# Recognizing an arginine-rich surface on a MarR-type protein

Arginine offers a binding partner a positive charge, hydrogen-bond donors and a long stem of carbon to lean on. A surface that mixes arginines with small polar and hydrophobic residues therefore poses a problem of allocation: where should a binder place charge, and where nonpolar bulk? The surface in this case belonged to an HTH MarR-type domain-containing protein from Alphaproteobacteria, possibly represented by a single domain, and the binder was an antibody Fv.

Target sequence: MADLLDRVAQTSSRPRYAFMVLSLIAEIARPDGSAGPFILREGRTTLLRDWLCDALAPMGARDPKRLMLAEKVRLDLLSSGRAPAEPAAAQAVIAAEVHERIRKSGKTNLSRAVSELVQAGLVRRHYQGFRVDHQNRGAGRHAVYTLVGGARCLMGRSAAMHQPAPPGRSETRQGELRLN

Starting Fv: VH: EVQLQESGPSLVKPSQTLSLTCSVTGDSEKYLRRSWIRKFPGNKLEYMGYITYEGDTFYHPSLKSRISITRDTSKNQYYLQLNSVTTEDTATYYCARGLNDYWGQGTSVTVSS VL: DIVLTQSPATLSVTPGDSVSLSCRASQSVDDDLHWYQQKSHESPRLLIKYADERASGIPSRFSGSGSGTDFTLSINSVETEDFGMYFCQQIDDEPFTFGGGTKLEIK

Structure prediction before any mutation:
Amino acid sequence: MADLLDRVAQTSSRPRYAFMVLSLIAEIARPDGSAGPFILREGRTTLLRDWLCDALAPMGARDPKRLMLAEKVRLDLLSSGRAPAEPAAAQAVIAAEVHERIRKSGKTNLSRAVSELVQAGLVRRHYQGFRVDHQNRGAGRHAVYTLVGGARCLMGRSAAMHQPAPPGRSETRQGELRLN
Amino acid sequence: EVQLQESGPSLVKPSQTLSLTCSVTGDSEKYLRRSWIRKFPGNKLEYMGYITYEGDTFYHPSLKSRISITRDTSKNQYYLQLNSVTTEDTATYYCARGLNDYWGQGTSVTVSS
Amino acid sequence: DIVLTQSPATLSVTPGDSVSLSCRASQSVDDDLHWYQQKSHESPRLLIKYADERASGIPSRFSGSGSGTDFTLSINSVETEDFGMYFCQQIDDEPFTFGGGTKLEIK
């Protein structure tokens, strides 16, 4: 654990965020350490990257930053002539664009954090799914993230923390993962 | 102050094994992966593979049957072995840190009878 | 393998000109694209990481932009030390392929 924290701090521009990404992947990973490209939660199938972005999203509906973004979007749409004249339709277009910008920002933050973790040898990344055609290349990409190296210690810790064992379950201690 | 330096033979005969060493000094980021990359005549770069701090490797699929990347962490050295070379393996070989912020000076290898 | 296509293959300019170099990926690589400079008889040097972030010690006349499949390296007011080869590399999906390069040469 200490080596993992040091390794993340050494290679990530946002160590706390990167560690949260690792922890979330460990929560849903298969026994081989891989997660994605889809996850199933509460009967709902979601792309791994979308789920991670949602779990890491910092803004609620009343967050000042979200309100500021909504106003910026409104001004941008008006200046470009893309806002519908009807107020209800204009509000729907603004709301859709706000969601799109938040999603893009969250995916950018996630992508850079994962790339830093790949550089650190803690995540291996590859893609599954259908080929993407010309204009929307990347839109259908289905990422698989696999915990590797020292990051695998989080899988054992997550299993141990899934349900804290009562005294009679002390034998449920997970096999301790090798650390560097 | 990070320095990477490749060493090994400059001439290898076809069907022989190419063996190169990467020596690293001044690097405090010991957890970063180490890459081998080569540049063919004509300026084409090929990513050959990497080794992680834990010793896990990736090899380019076209090389997988004949490449080996290993390390000695106590010497801070990384090794490339490429078996059964042909003239198509003539290139300048580089080791690099991470993906890929520091590169060695490169070593030119010619495969020729 | 993700194919990176760089254009133009050769770009002849006079010092002081501003230029743009293109790298196009065969599929989206998000912003996982790096740019390198390689001068004659030197090793490649990392210029831009993650499409738009200058590496340490790189002059501000270099900038990168793009995401997905289309990427641009811009050099404002080319200096004599900038002539050489420029390569892009994607680090999105293994193998981490390189583009074919653009040669920046003096006119």

Nothing was measured experimentally, and all structures and binding effects were predicted by computation. The prefixes H: and L: mark the binder's heavy and light chains, numbered sequentially rather than by an antibody scheme, and residues without a prefix belong to the target. Each step mutated the running best, initially the starting Fv, and was compared with it.

## 1. H:p.Glu54Leu/L:p.Ile91Glu

H:Glu54, in CDR-H2, formed a salt bridge with Arg7, lay against Gly149 and hydrogen-bonded to the Gly150 backbone. L:Ile91, in CDR-L3, bonded to Arg125 through its own backbone. The predicted verdict on replacing them with leucine and glutamate was much worsened binding.

No reliable complex emerged. Leucine could supply neither polar interaction of H:Glu54, a plausible cost, although either mutation might have contributed.

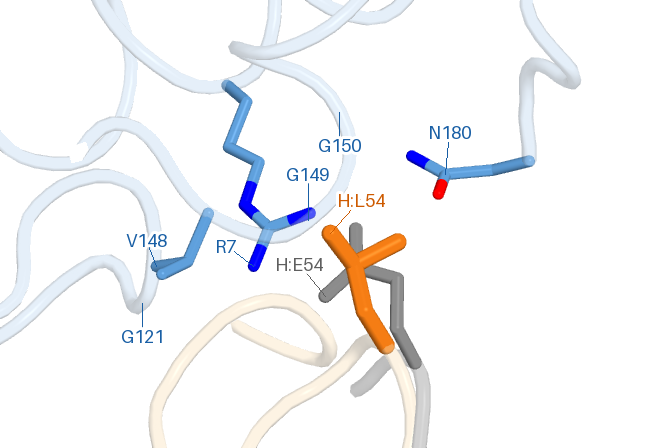
H:p.Glu54Leu is overlaid on the earlier pose near Arg7, Gly149 and Gly150, with the old side chain gray, the new one orange and target residues blue. In every panel, a dashed line is a polar contact in that particular model; the discussion ignores those that don't recur across predictions.

## 2. H:p.Glu54Gly

The same glutamate, which linked Arg7 to the Gly149–Gly150 loop, was changed alone to glycine. Here the mutation sharply lowered predicted binding.

The Fv again had no dependable placement. Glycine and leucine both lack a carboxylate, which suggested that the acid mattered, although glycine could also have loosened the CDR.

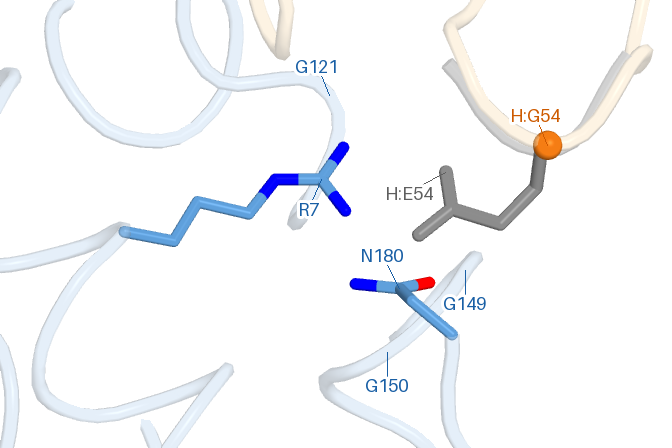
H:p.Glu54Gly is overlaid on the earlier pose beside Arg7, Gly149 and Gly150.

## 3. H:p.Lys30Phe/L:p.Asp92Tyr

H:Lys30, in CDR-H1, had no persistent partner on the target. L:Asp92, in CDR-L3, paired with Arg141, bonded to Arg125 through its backbone, and both touched and hydrogen-bonded to Tyr127. The computed binding call for the two aromatic replacements was a large loss.

The binding geometry became uncertain. Exchanging a well-connected acid for a bulky ring was the likelier cause, but neither mutation was tested alone.

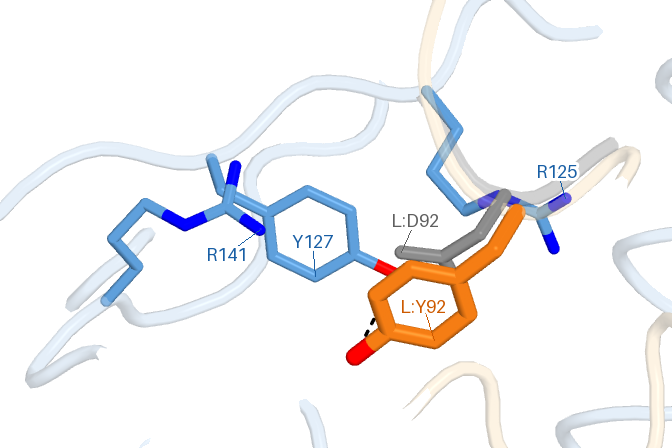
L:p.Asp92Tyr is shown with Arg125, Tyr127 and Arg141.

## 4. H:p.Tyr31Asp

The side chain of H:Tyr31, in CDR-H1, rested against helical Arg7. After its mutation to aspartate, the binder showed a large predicted loss in affinity relative to the running best.

No trustworthy pose was found. An acid might have seemed a natural partner for arginine, but aspartate probably gave up useful ring surface while bringing negative charge near Asp3 and Asp6.

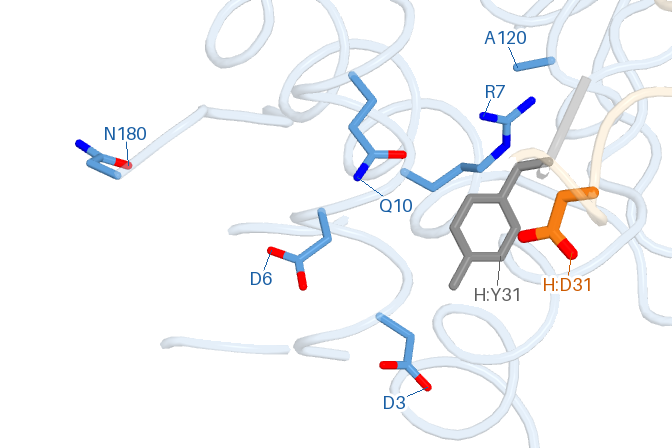
H:p.Tyr31Asp is shown among Asp3, Asp6, Arg7 and Gln10.

## 5. H:p.Tyr53Trp/L:p.Ser28Gly

H:Tyr53, in CDR-H2, only grazed Arg7, while L:Ser28, in CDR-L1, lay against Arg141 and bonded to it through the backbone. The tryptophan and glycine variant was predicted to bind about equally well, and it was not kept.

H:Trp53 remained marginal. L:Gly28 lost the packing but retained the hydrogen bond, which needed no side chain and may explain the tolerance.

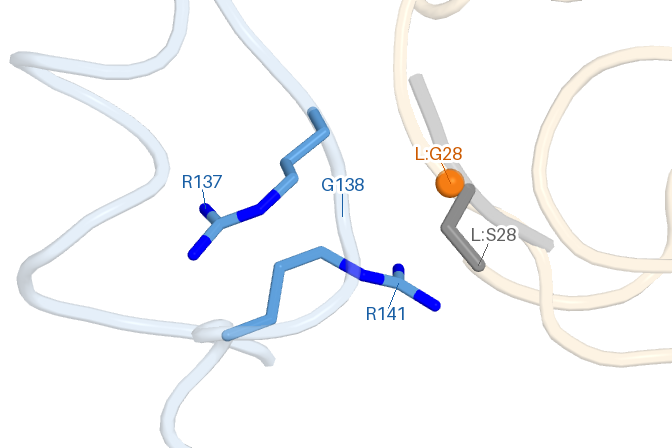
L:p.Ser28Gly is shown near Arg137, Gly138 and Arg141.

## 6. H:p.Tyr31Gln

The tyrosine resting on Arg7 was next exchanged for neutral glutamine. The computed verdict was worsened binding.

The pose was again unreliable, though the loss was smaller than with aspartate. Charge repulsion could therefore not be the whole explanation, and the aromatic ring itself probably mattered.

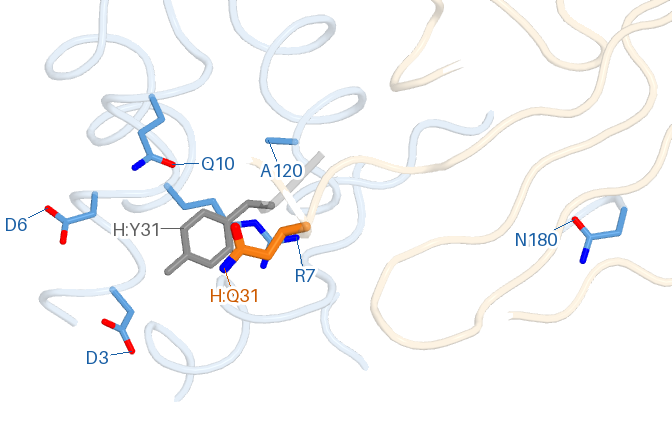
H:p.Tyr31Gln is shown with Asp6, Arg7 and Gln10.

## 7. H:p.Arg33Phe/H:p.Leu99Ile

H:Arg33, in CDR-H1, touched Val118 and hydrogen-bonded to its backbone. H:Leu99, in CDR-H3, only brushed Val118 and Gln119. Here phenylalanine and isoleucine together raised predicted binding, and the variant became the running best.

H:Phe33 covered Val118 and Gln119 and shared a main-chain hydrogen bond with the latter. H:Ile99 also packed against Gln119 and bonded to it through its backbone. Elsewhere, H:Thr52 met Gly121 and L:Asp32 gained a hydrogen bond to Ser111. The pair apparently seated the Fv more closely on this helix end, though the credit could not be divided.

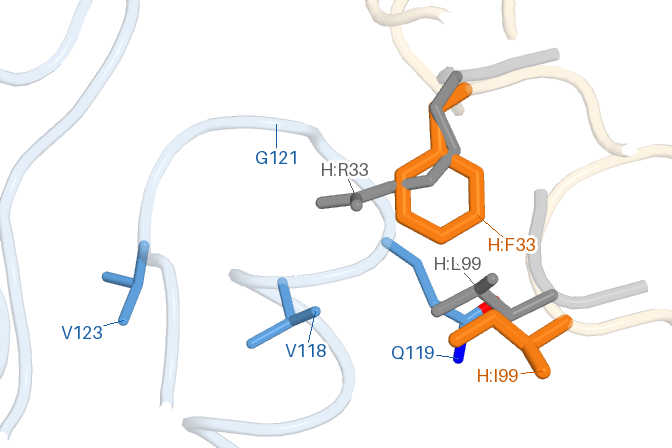
H:p.Arg33Phe/H:p.Leu99Ile is shown around Val118, Gln119 and Gly121.

## 8. H:p.Leu32Arg/H:p.Phe33Arg

H:Leu32, in CDR-H1, packed between Thr11 and Gln119, and its neighbor H:Phe33 covered Val118 and Gln119. The predicted binding call for arginine at both positions was a loss.

H:Arg32 scarcely reached its partners, and H:Arg33 recovered its original Val118 contacts without engaging Gln119. L:Asp30 gained a salt bridge to Arg141, but H:Thr52 left Gly121 and L:Glu94 lost its bridge to Arg124. Flexible cations seemed to fit this uncharged patch less well than the hydrophobic pair.

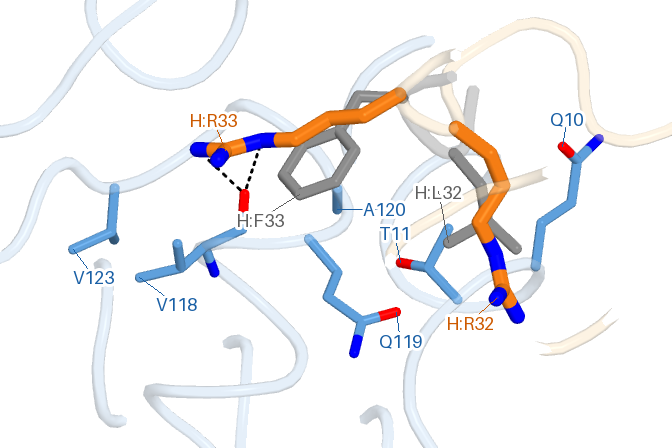
H:p.Leu32Arg/H:p.Phe33Arg is shown with Thr11, Val118 and Gln119.

## 9. H:p.Phe33His

The phenyl ring over Val118 and Gln119 was replaced by a smaller, polar imidazole. After this mutation, the binder showed a computed loss in affinity.

H:His33 kept the phenylalanine's contacts and added a hydrogen bond to the Val118 backbone, while L:Tyr50 reached Glu116. However, H:Leu32 lost its packing on Gln119, and H:Ile99 its bond to that residue. The extra hydrogen bond apparently did not repay the poorer fit of the neighbors or the cost of shedding water from a polar ring.

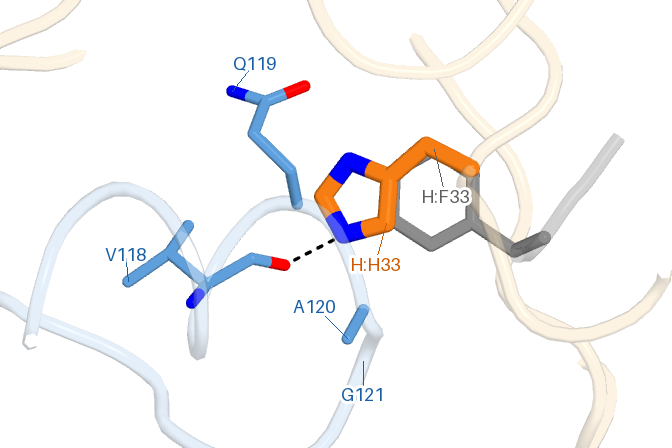
H:p.Phe33His is shown beside Val118, Gln119 and Ala120.

## 10. H:p.Tyr31Arg/L:p.Asp32Tyr

H:Tyr31 now lay against both Arg7 and Gln10. L:Asp32, in CDR-L1, hydrogen-bonded to Ser111 and Ser115 and formed a salt bridge with Arg125. The arginine and tyrosine variant was predicted to bind far worse.

No convincing arrangement was obtained. H:Arg31 would have replaced the ring with a like charge beside Arg7, and L:Tyr32 might have crowded the serines, but their effects were not separated.

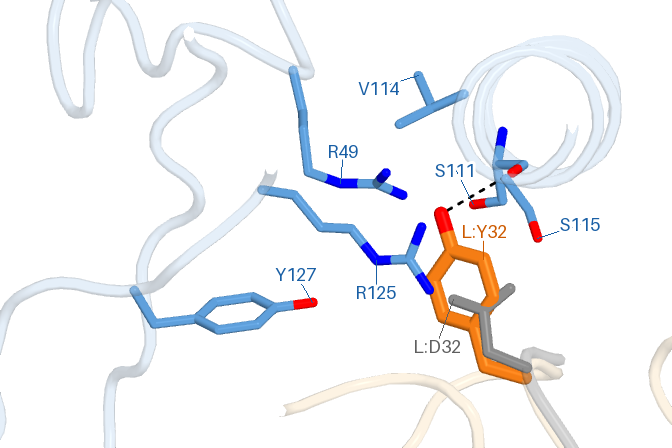
L:p.Asp32Tyr is shown with Ser111, Ser115 and Arg125.

## 11. H:p.Ser28Met

H:Ser28, in CDR-H1, made only glancing contact with Gln10. The predicted verdict on methionine in its place was much worsened binding.

The complex could not be modelled with confidence. So slight a contact did not explain the loss, and an effect on the shape of the loop remained conjecture.

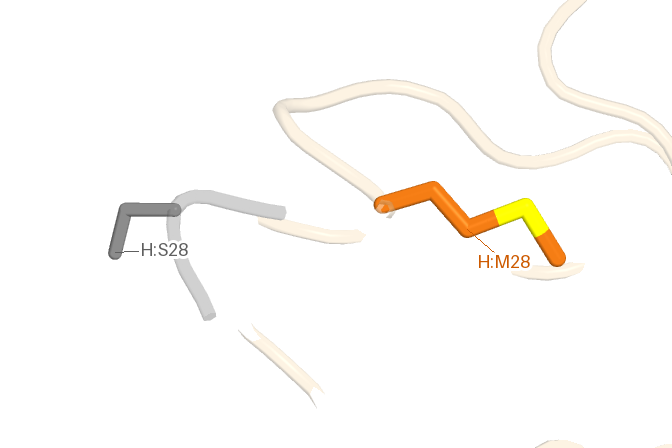
H:p.Ser28Met is overlaid on the earlier pose, with no target residue near enough to be drawn.

## 12. H:p.Leu32Pro/H:p.Phe33Gly

H:Leu32 and H:Phe33 together covered Thr11, Val118 and Gln119, with a main-chain bond from H:Phe33 to Gln119. Here proline and glycine greatly lowered computed binding.

The Fv found no settled position. The mutations removed much hydrophobic surface and changed the backbone's preferred angles, and either effect could have unseated CDR-H1.

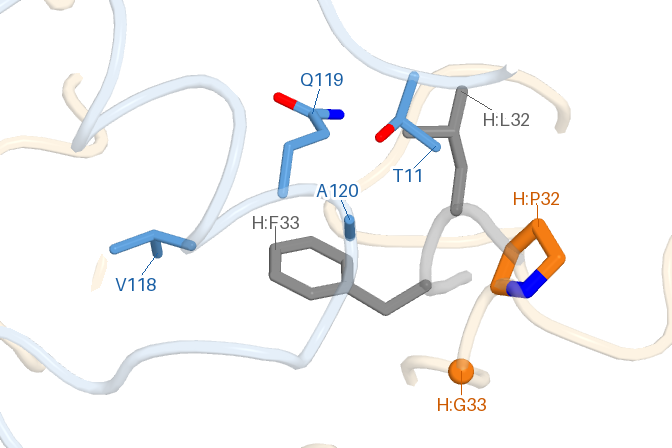
H:p.Leu32Pro/H:p.Phe33Gly is shown facing Thr11, Val118 and Gln119.

## 13. H:p.Leu32Phe

The leucine between Thr11 and Gln119 was enlarged to phenylalanine. The predicted binding call was a loss.

H:Phe32 touched the same residues, so the contacts gave no explanation. Taken with the arginine and proline variants, the result suggested that leucine's shape mattered as well as its hydrophobicity.

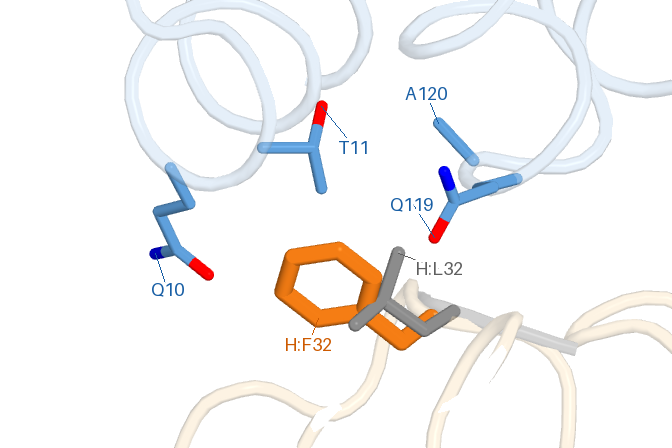
H:p.Leu32Phe is shown with Gln10, Thr11 and Gln119.

## 14. H:p.Phe33Ser/L:p.Tyr50Gln

H:Phe33 covered Val118 and Gln119. L:Tyr50, in CDR-L2, lay along Arg112 and Ser115, hydrogen-bonded to Gln119 and bonded to Arg112 through its backbone. After mutation to serine and glutamine, the binder showed a large predicted loss in affinity.

No credible pose remained. Stripping two rings from the same target helix probably removed too much packing, though the share of each was unknown.

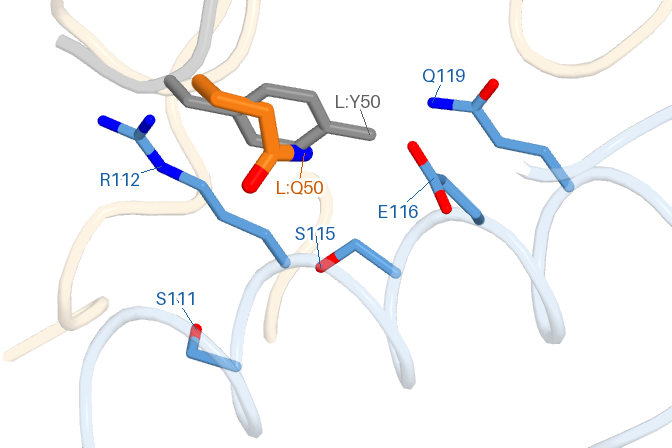
L:p.Tyr50Gln is shown along Arg112, Ser115 and Gln119.

## 15. H:p.Glu29Asn

H:Glu29, in CDR-H1, lay at the fringe of the interface and hardly met Gln10. The asparagine variant was predicted to bind better, and it became the running best.

H:Asn29 formed a hydrogen bond to the Gln10 backbone. An amide can donate to a backbone carbonyl whereas a charged carboxylate cannot, which was a likely source of the gain.

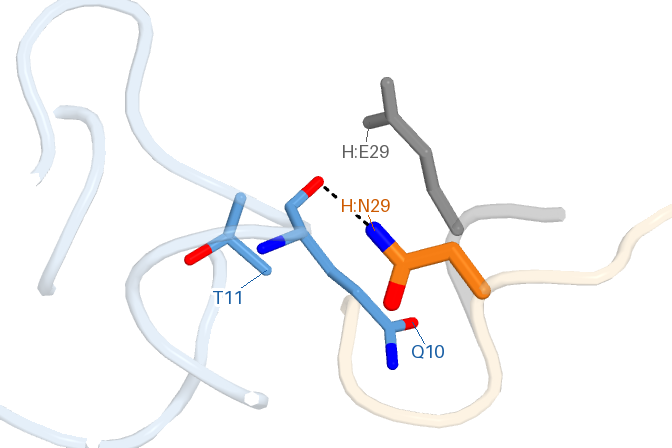
H:p.Glu29Asn is shown beside Gln10 and Thr11.

## 16. L:p.Ile91Glu/L:p.Asp93Arg

In CDR-L3, L:Ile91 bonded to Arg125 through its backbone, while L:Asp93 leaned on Tyr127 and paired with Arg141. The computed verdict on glutamate and arginine at these positions was worsened binding.

L:Glu91 kept the backbone bond and added a salt bridge to Arg125 and a hydrogen bond to Ser115. L:Arg93 still touched Tyr127 but placed positive charge close to Arg141, and L:Asp92 traded its packing on Tyr127 for a backbone bond. Repulsion may have outweighed the new bonds, although L:Glu91, present in both this loss and that of step 1, could also have been costly.

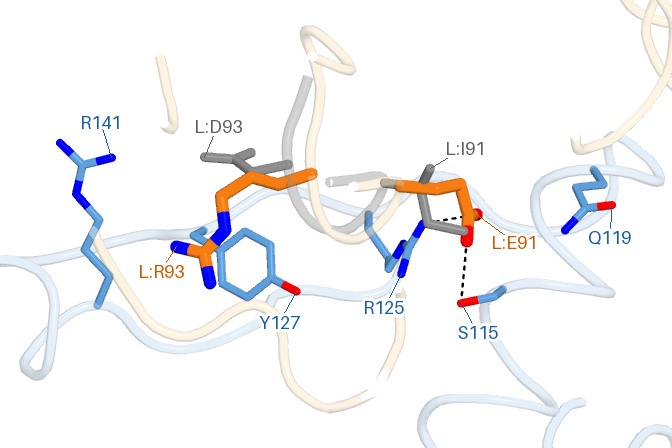
L:p.Ile91Glu/L:p.Asp93Arg is shown with Ser115, Arg125, Tyr127 and Arg141.

## 17. H:p.Glu54Asp/L:p.Asp32Leu

H:Glu54 still linked Arg7 to Gly149 and Gly150, and L:Asp32 engaged Ser111, Ser115 and Arg125. Here aspartate and leucine together raised predicted binding, and both were carried forward.

Unlike leucine or glycine at that position, H:Asp54 preserved all the glutamate's contacts. L:Leu32 gave up the polar interactions and packed against Ser111. H:Tyr31 gained packing and a hydrogen bond with Asp6, while L:Tyr50 lost its bond to Gln119. The shorter acid may have drawn the heavy chain closer, or leucine may have been easier to bury than aspartate, but neither was tested alone.

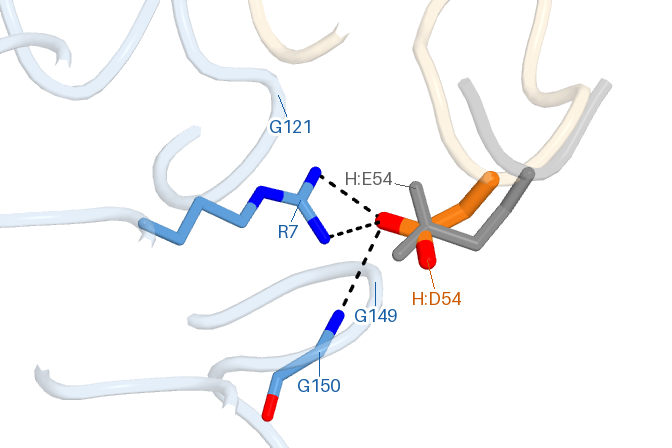
H:p.Glu54Asp is shown with Arg7, Gly149 and Gly150.

## What the predictions favored at this site

The design from step 17 was the best overall, with a confidently modelled interface and much better predicted binding than the start. It carried H:p.Glu29Asn/H:p.Arg33Phe/H:p.Glu54Asp/H:p.Leu99Ile/L:p.Asp32Leu.

Final Fv: VH: EVQLQESGPSLVKPSQTLSLTCSVTGDSNKYLFRSWIRKFPGNKLEYMGYITYDGDTFYHPSLKSRISITRDTSKNQYYLQLNSVTTEDTATYYCARGINDYWGQGTSVTVSS VL: DIVLTQSPATLSVTPGDSVSLSCRASQSVDDLLHWYQQKSHESPRLLIKYADERASGIPSRFSGSGSGTDFTLSINSVETEDFGMYFCQQIDDEPFTFGGGTKLEIK

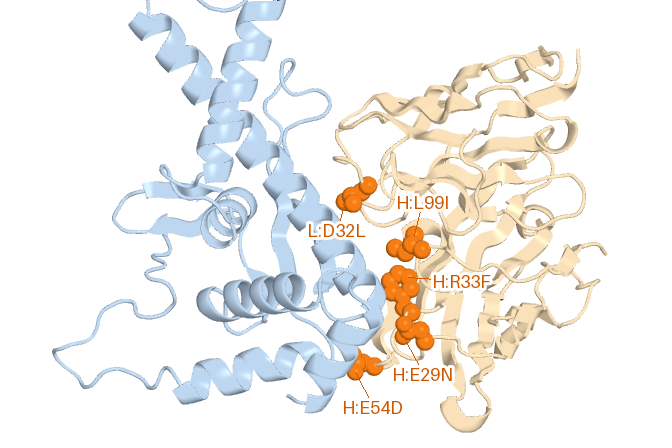
The final complex is shown with the target pale blue, the binder pale orange and the side chains that differ from the start as orange spheres.

The predictions favored acids facing the target's arginines. H:Asp54 met Arg7, and in the light chain L:Asp30 met Arg49, L:Asp31, L:Asp52 and L:Glu53 met Arg112, L:Asp92 met Arg125, L:Asp93 met Arg141, and L:Glu94 met Arg124. Most of these pairs were never tested individually, and the evidence was strongest for the carboxylate at H:54.

Between the charges, the models favored well-fitted neutral side chains: leucine at H:32, phenylalanine at H:33 and isoleucine at H:99 around Thr11, Val118 and Gln119. The helix bearing Arg7 and Gln10 was best served by tyrosine at H:31 and an amide at H:29. L:Tyr50 lay against Arg112, and leucine was accommodated at L:32 against Ser111.

The changes to avoid, by these predictions, were removing the acid at H:54 or the ring at H:31, enlarging H:Ser28 or H:Leu32, and making H:33 small or polar. Placing cations beside the target's arginines also appeared risky, and added hydrogen bonds or salt bridges did not by themselves ensure a predicted gain.